How do you get a small protein to hold on to a surface that is part oil and part charge? The site on this HPt domain-containing protein from Nitrososphaerota mixes leucines and aromatic rings with arginines, lysines and acidic side chains. A binder has to cover the greasy parts without stranding the charged ones away from water. Our candidate is a 93-residue helical minibinder, and each round tries an edit or two on the running best. All the structures and outcomes here are model predictions, so experiments might tell a different story.

The target sequence: MGKGILNFMNSLLAGKFAEAERSLERMEKKSKTPEERRVIHALRGLLNAYQLDDRDSLIYRIFMDADPQENAREVLKALELHLKQLDKGSDGYFEAWSFILKNIKSLPIPHRLRAENQEEAS

The starting binder: SEDEIEEMFEELEERLESADSEDKERFVYRAGDQLLLYMFILLKAVEGSESEEEDEEDKEEAKEEVQKLRERIYNLFEKFSEILDKIEEEEEQ

The predicted pose of the binder on its target:
């Protein structure tokens, strides 16, 4: 599941939406437990927000401000604080986000932001 | 601003309580994103107030407001989890 999340995020942030959607559908077909389905819900939210260029969404907020790694660490800290209050021990939706945030350094800068930065620099 | 945050809370609470709509896939999948964003905003507000040397009364009031925001976000977390549970039950039918 984690390797699939990274493959999906790499395709998504590169702007390869058809590839990202196929990756998500493949993961969805393999999902068998409620926790795995919650992971899929999180990734569909990411897909929708980025495809629609929703600049108010969390993924843009992390990358648009200075220091995406620090922003990701702050969100992860807030997430961990509230997850400890859950009686279930874990939640697949927020575990998917936790995994993404822990691996933010491995992800490319969103392709739309990369293009904007290059235009401003030239 | 405080007003924008309150409006976002009210709208989110309404959407979560009316999640029986035909658009629930779109709203529910993105509601978790909004909750994480509110948590991020709250953490920044706490960090801003922690380092300030203020009146003891002002300091106490700021802590109370932050605590109220934490409780609201936590309640929305619980409602969101309940909605996801209902969706998973329907998918199993």
């Amino acid at each position: 599941m984690g390797k699939g999340i990274l493959n999906f995020m790499n395709s998504l942030l590169a702007g390869k939406f058809a590839e990202a959607e196929r990756s998500l559908e493949r993961m969805e077909k393999k999902s068998k437990t409620p926790e795995e389905r919650r992971v899929i819900h999180a990734l569909r939210g990411l897909l929708n927000a980025y495809q629609l260029d929703d600049r108010d969404s969390l993924i843009y907020r992390i990358f648009m401000d200075a220091d995406p790694q620090e922003n990701a660490r702050e969100v992860l800290k807030a997430l961990e604080l509230h997850l400890k209050q859950l009686d279930k021990g874990s939640d697949g939706y927020f575990e998917a986000w936790s995994f993404i945030l822990k691996n933010i350094k491995s992800l490319p800068i969103p392709h739309r932001l990369r293009a904007e930065n290059q235009e401003e620099a030239s | 601003s405080e007003d924008e945050i309150e409006e976002m809370f009210e709208e989110l609470e309404e959407r979560l309580e009316s999640a029986d709509s035909e658009d629930k896939e779109r709203f529910v999948y993105r509601a978790g994103d909004q909750l994480l964003l509110y948590m991020f905003i709250l953490l920044k507000a706490v960090e801003g107030s922690e380092s300030e040397e203020e009146d003891e009364e002002d300091k106490e009031e700021a802590k109370e407001e932050v605590q109220k925001l934490r409780e609201r976000i936590y309640n929305l977390f619980e409602k969101f989890s309940e909605i996801l549970d209902k969706i998973e039950e329907e998918e199993e039918q």

The binder meets the target with its second and third helices. Helix 2 lays L36, M39, F40 and L43 across a mostly nonpolar stretch that includes the target's L58, V75, A78 and L79. Helix 3 sets F77 and F80 near the target's F94, then runs on toward its R38 and H41.

Round 1 makes two edits, Y29→L and F40→Q, which probably leave the binder holding the target just as tightly. Leucine keeps position 29's backbone hydrogen bond to the target's Y93 and its contact with G45, while trading R44 for H41. At position 40, phenylalanine lay against the target's E74 and V75; glutamine keeps V75 and hydrogen bonds to N71. The new contacts may roughly repay the old, and the starting design stays.

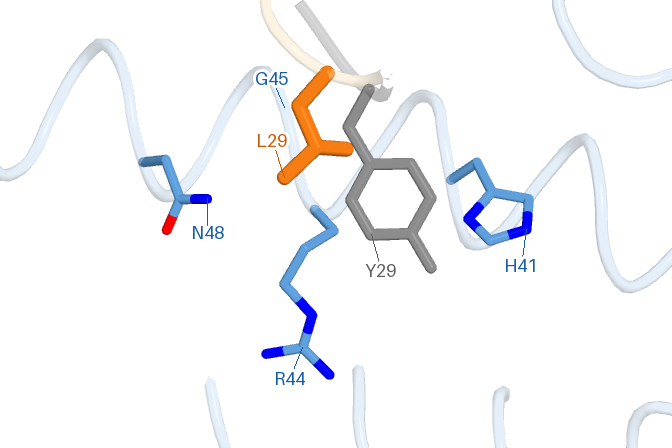
The Y29→L edit near the target's H41, R44, G45 and N48, with the old side chain in gray, the new one in orange and target residues in blue. The close-ups each come from a single predicted structure, whose polar contacts are dashed; the text goes by what most predictions agree on, which may be fewer bonds.

Round 2 tries L36→E, and the predicted verdict is sharply reduced binding. The leucine sits among the target's L58, L79, F94 and W97, a thoroughly hydrophobic group. With glutamate there, the binder no longer settles into any trustworthy position on the target. The likely reason is the cost of stripping water from a charge and burying it without a partner. The leucine stays.

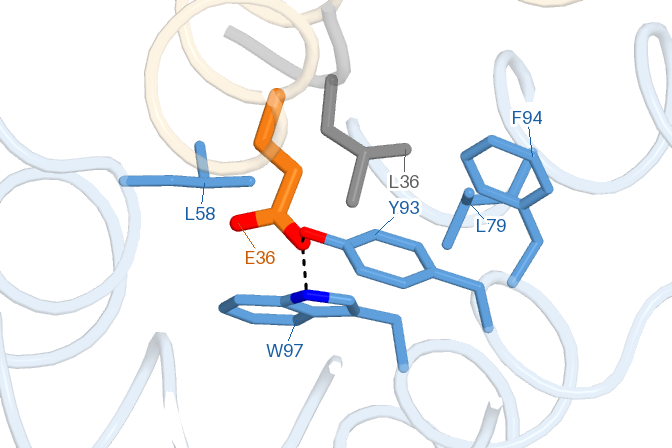
L36→E, shown with the target's L58, L79, Y93, F94 and W97.

In round 3, E88→D with E91→Y has no real effect on predicted binding. The binder's E88 rested against the target's P34 and R38 and formed a salt bridge with R38. The shorter aspartate gives up that packing but pairs with both R37 and R38. Position 91 goes from brushing the target to making no lasting contact. An extra salt bridge brings no evident net benefit, and neither edit is kept.

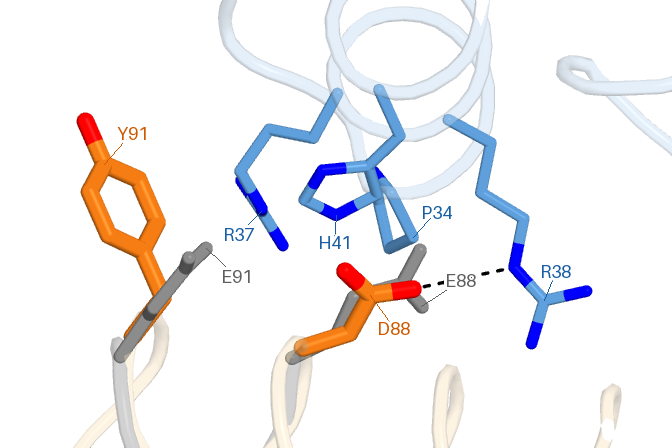
E88→D and E91→Y, with the target's P34, R37, R38 and H41.

Round 4 brings E88→W and E92→S, and this variant is predicted to bind about as strongly as the running best. Tryptophan loses the salt bridge to the target's R38 and lies along T33, P34 and R37 instead. Serine drops the faint contacts that the binder's E92 had. Added nonpolar contact plausibly offsets the lost charge pair, and the design is left alone.

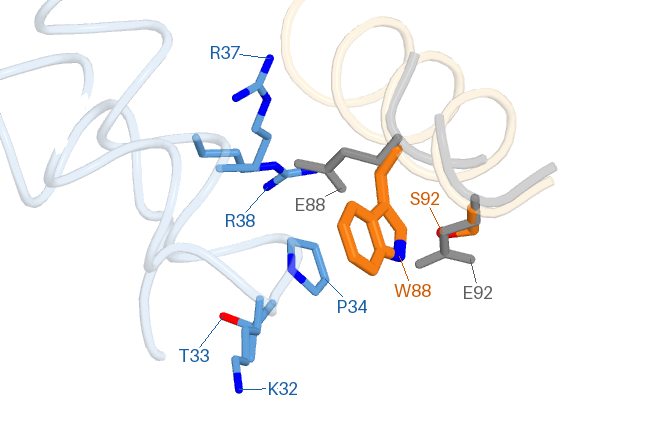
E88→W and E92→S, with the target's K32, T33, P34, R37 and R38.

What E47→P does to predicted binding in round 5 is leave it as is. The binder's glutamate, on helix 2, forms a salt bridge with the target's K77 but also sits near the like-charged E74. Proline engages neither, so an attraction and a repulsion may disappear together. The edit is not carried forward.

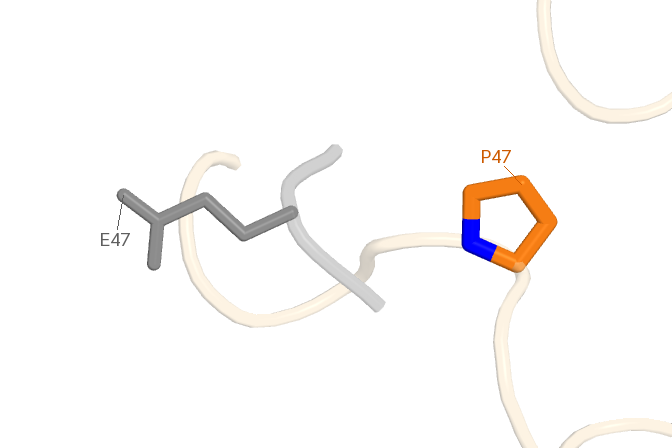
E47→P, with the old binder laid onto the new pose and no target residue near enough to draw.

For round 6, F40→W with F77→V, the computed outcome against the running best is a gain. Where phenylalanine 40 reached the target's E74 and V75, tryptophan also spreads across L58, R61, I62 and N71, and it hydrogen bonds to E74. An indole suits such a mixed patch, offering a broad face and an NH donor. On helix 3, the smaller valine exchanges the target's H82 and F94 for L86, while the binder's I73 picks up H82. Tryptophan is the tempting explanation, but neither edit is tested alone. Both enter the running best.

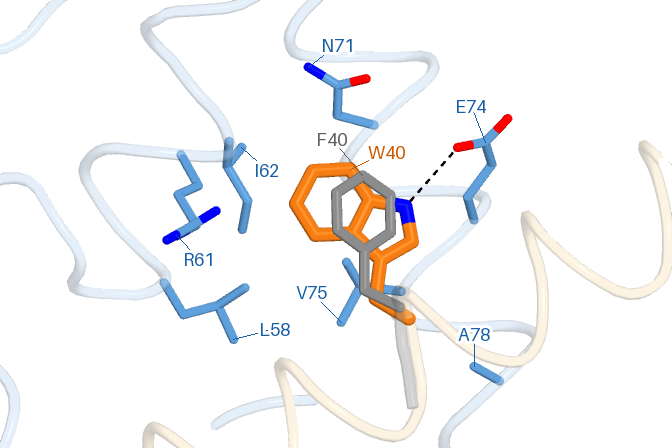
F40→W, with the target's L58, R61, I62, N71, E74, V75 and A78.

Round 7 tries E88→I, which probably leaves the binder gripping the target more tightly. The salt bridge to the target's R38 goes, and isoleucine nestles against P34, R37, R38 and H41. Arginine has a hydrocarbon stem beneath its charged tip, so it can partner a greasy side chain too. Tryptophan here did not engage R38 or H41, which suggests that fit matters more than bulk. The binder's S81 and E91 also gain hydrogen bonds, to the target's K88 and H41 respectively. The isoleucine is kept.

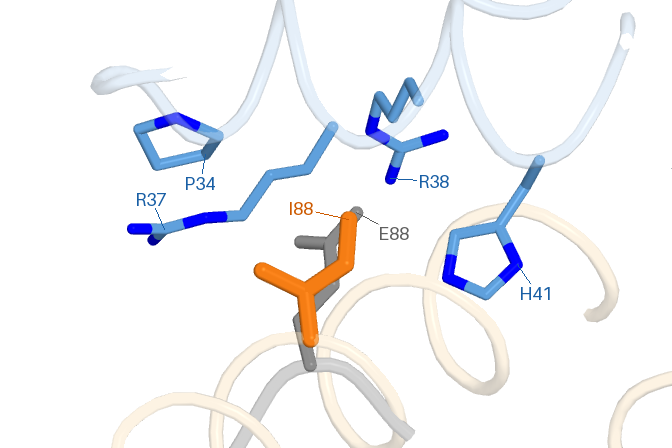
E88→I, with the target's P34, R37, R38 and H41.

The modelled verdict on round 8's edit, L37→V, is unchanged binding. The binder's leucine leans on the target's R61, and valine keeps that contact while adding L58. The binder's Y29 also shifts toward the target's H41 and R44 and away from A49. These look like even exchanges, and the leucine remains.

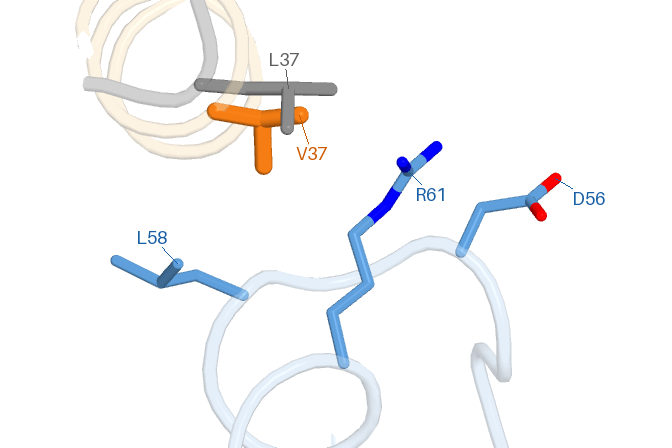
L37→V, with the target's D56, L58 and R61.

In round 9, L43→I with E92→R is expected to make no difference to binding. Leucine 43 spans the target's E74, K77 and A78, whereas isoleucine reaches only A78. The binder's E92 by now has a salt bridge to the target's R37, which arginine cannot replace. The lost contacts don't explain the even result, though they may simply be worth little. Neither edit is adopted.

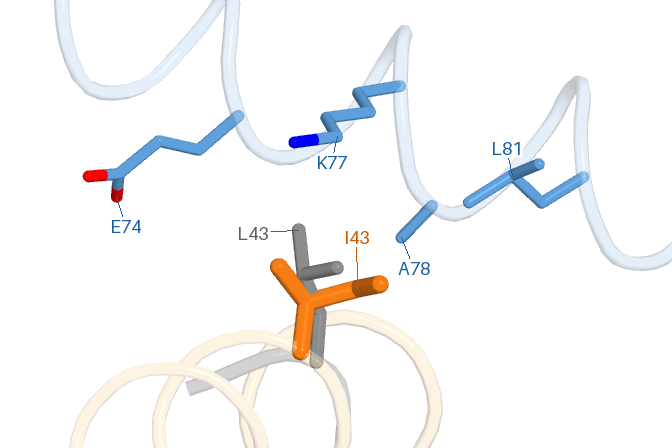
L43→I, with the target's E74, K77, A78 and L81.

Round 10 pairs Q67→K with F80→I, and in the prediction this variant seems to bind less strongly than the running best. Position 67 stays clear of the target either way. The binder's F80, however, lies against the target's Y93 and F94, and isoleucine holds on to neither. Neighbouring S81 loses its hydrogen bonds as well. Removing a ring from this aromatic cluster is the likelier cause, though the pairing prevents certainty. Both edits are dropped.

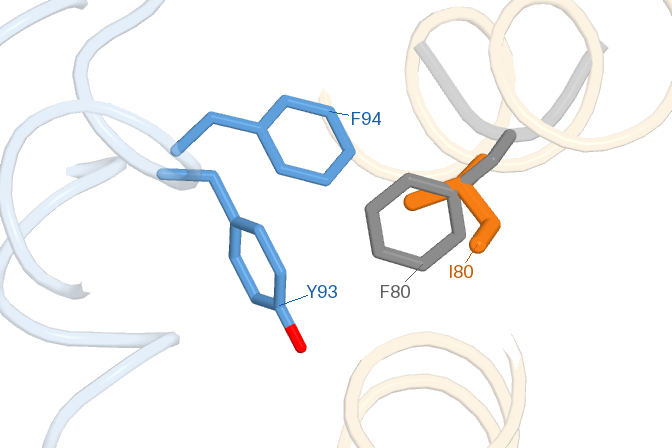
F80→I, with the target's Y93 and F94.

Round 11 tests R26→S, and what it does to computed binding is strengthen it. Neither arginine nor serine at this helix 2 position makes a lasting contact with the target. The one change is distant, as the binder's E47 no longer crowds the target's E74. Shedding a positive charge could help against an arginine-rich surface, but the contacts don't establish a cause. The serine joins the running best.

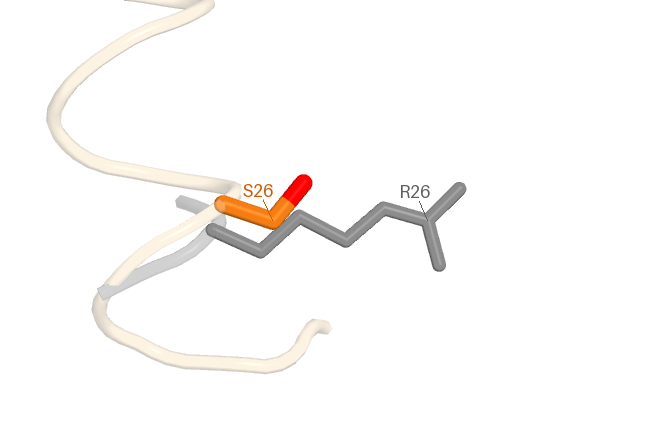
R26→S, with no target residue close enough to be drawn.

The predicted outcome of round 12, L37→T with Y74→K, is a wash against the running best. Threonine preserves the contact with the target's R61, as valine did, so position 37 appears tolerant. The binder's Y74 rests on the target's Q85 and L86, while lysine only grazes Q85. That lost packing has no obvious net cost, and the running best stands.

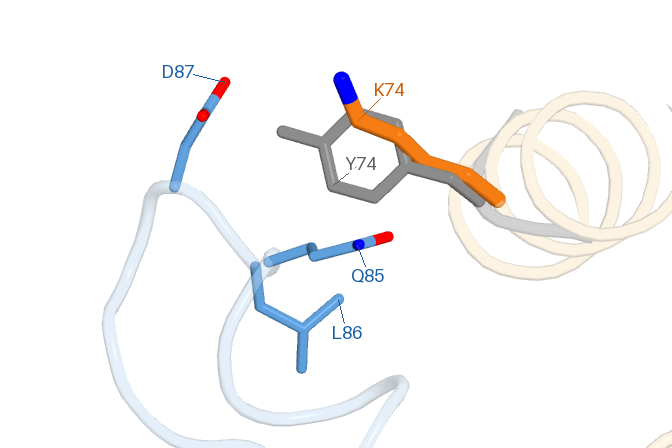
Y74→K, with the target's Q85, L86 and D87.

Round 13 makes the edit M39→V, which probably leaves the binder holding the target less tightly. Methionine's long, flexible side chain extends from helix 2 to the target's L79 and H82. Valine gets only as far as A78. Other binder residues, L42 and Y74, take up contact with H82 but apparently cannot make up for the missing reach. Methionine stays.

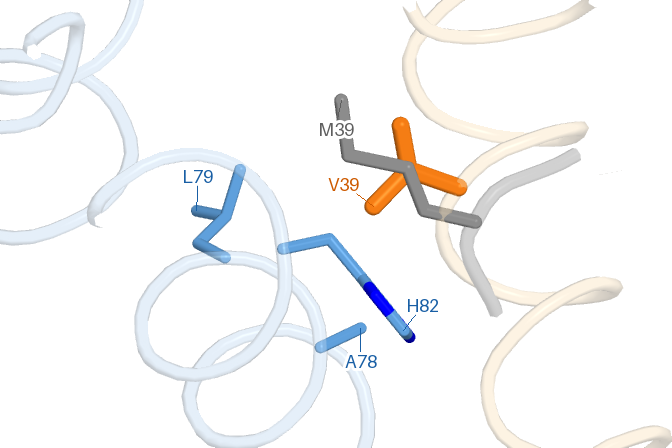
M39→V, with the target's A78, L79 and H82.

On round 14's edits, E47→K and R70→M, the computed verdict is reduced binding. Reversing the charge at position 47 switches its salt bridge from the target's K77 to E74. On helix 3, arginine 70 skimmed the target's H82 and Q85, and methionine settles against L81. Both new contacts look reasonable, so they don't account for the loss or show which edit is responsible. Neither is kept.

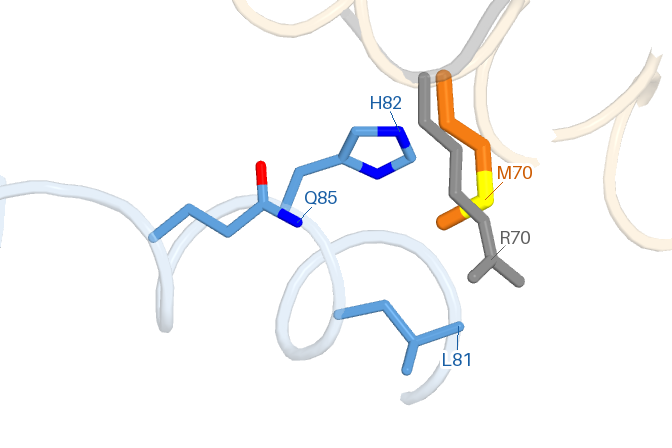
R70→M, with the target's L81, H82 and Q85.

In round 15, F80→Y has no appreciable effect on modelled binding. Tyrosine meets the target's Y93 and F94 just as phenylalanine does, and its hydroxyl finds no hydrogen bond with the target. Set beside the isoleucine variant, this supports the idea that the ring is what counts. Phenylalanine remains.

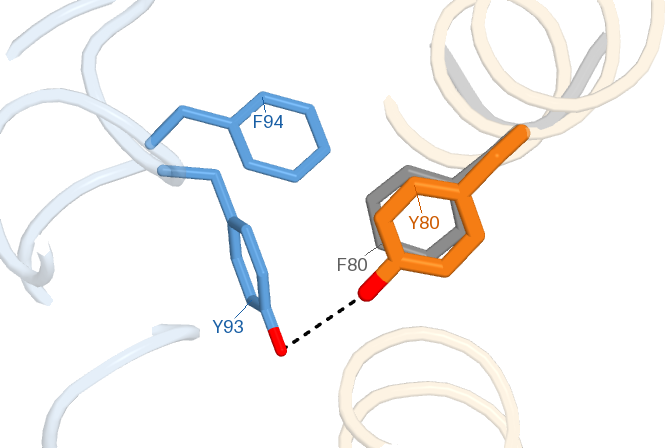
F80→Y, with the target's Y93 and F94.

Round 16 tries I87→V, and the variant is predicted to bind less strongly than the running best. Both side chains make only glancing contact with the target's H41. Yet over on helix 2, the binder's E25, V28 and Y29 lose their links to the target's R44, Y93 and D54, respectively. Perhaps isoleucine helps hold the two helices in position, though its direct contacts offer no explanation. The edit is set aside.

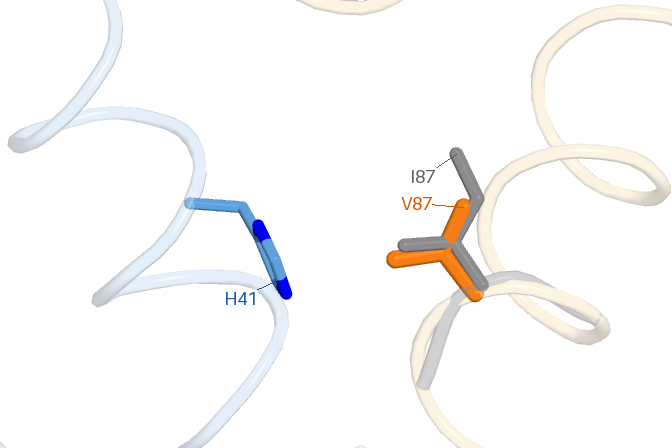
I87→V, with the target's H41.

What round 17's G32→T does to predicted binding is weaken it greatly. The binder's glycine lies just within reach of the target's Y93. Threonine hydrogen bonds to Y93 and presses against both it and W97, which sounds like progress. But glycine may be what lets helix 2 approach these rings so closely, and a branched side chain could disturb that seating. More contacts need not mean a better fit, and the glycine stays.

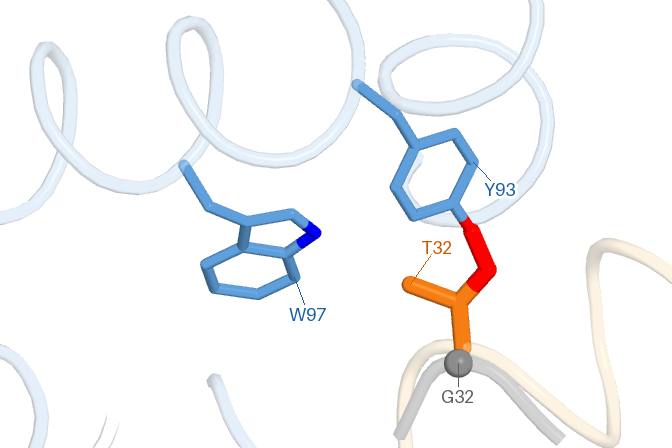
G32→T, with the target's Y93 and W97.

For round 18's E47→Q, the expected binding outcome relative to the running best is a wash. Glutamine has much the same shape as glutamate but no charge, and the salt bridge to the target's K77 fades to a light touch. As the proline variant suggested, that bridge seems dispensable. The running best is unchanged.

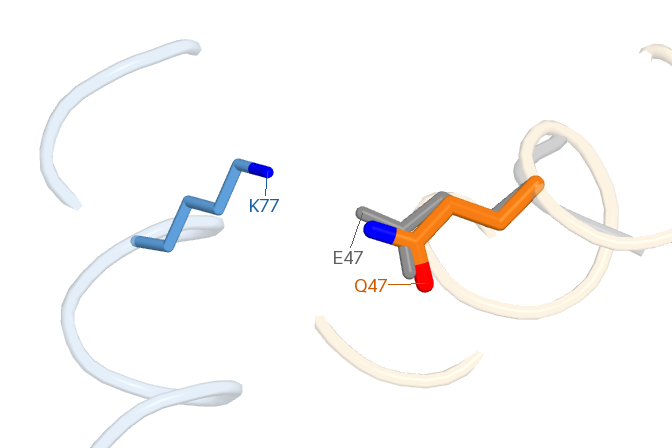
E47→Q, with the target's K77.

The overall best is therefore the design from round 11, carrying R26→S, F40→W, F77→V and E88→I. It is predicted to bind far better than the starting design, and its interface is modelled with confidence.

Its sequence: SEDEIEEMFEELEERLESADSEDKESFVYRAGDQLLLYMWILLKAVEGSESEEEDEEDKEEAKEEVQKLRERIYNLVEKFSEILDKIIEEEEQ

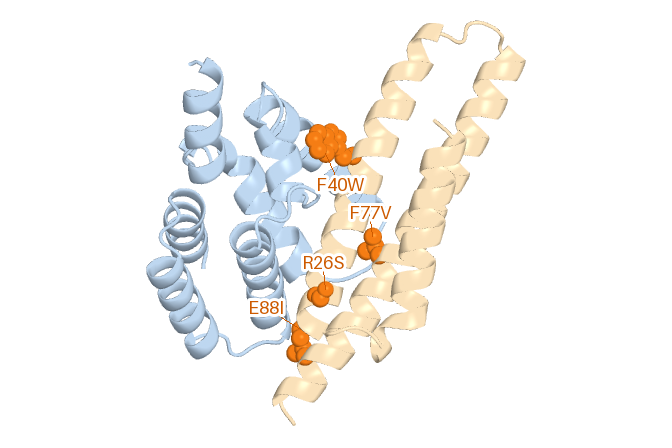
The whole final complex, with the target in pale blue, the binder in pale orange and the side chains that differ from the start as orange spheres.

So what does this target want? The predictions favor a closely fitted nonpolar core. That means leucine at binder position 36, facing the target's L58, L79, F94 and W97, and a long side chain such as methionine at 39 to reach L79 and H82. They favor glycine at 32 and probably an aromatic ring at 80, both beside the target's Y93. Tryptophan at 40, covering the patch from the target's L58 to V75, is favored in combination with valine at 77.

Toward the edges, the predictions favor isoleucine at binder position 88 against the target's R37, R38 and H41. They also prefer isoleucine to valine at 87 and serine to arginine at 26, for less certain reasons. Position 37 accepts smaller side chains, and the salt bridges from 47 and 92 appear optional. The changes to avoid are a buried charge at 36, a branched side chain at 32, a shorter one at 39 and, most likely, the loss of the ring at 80.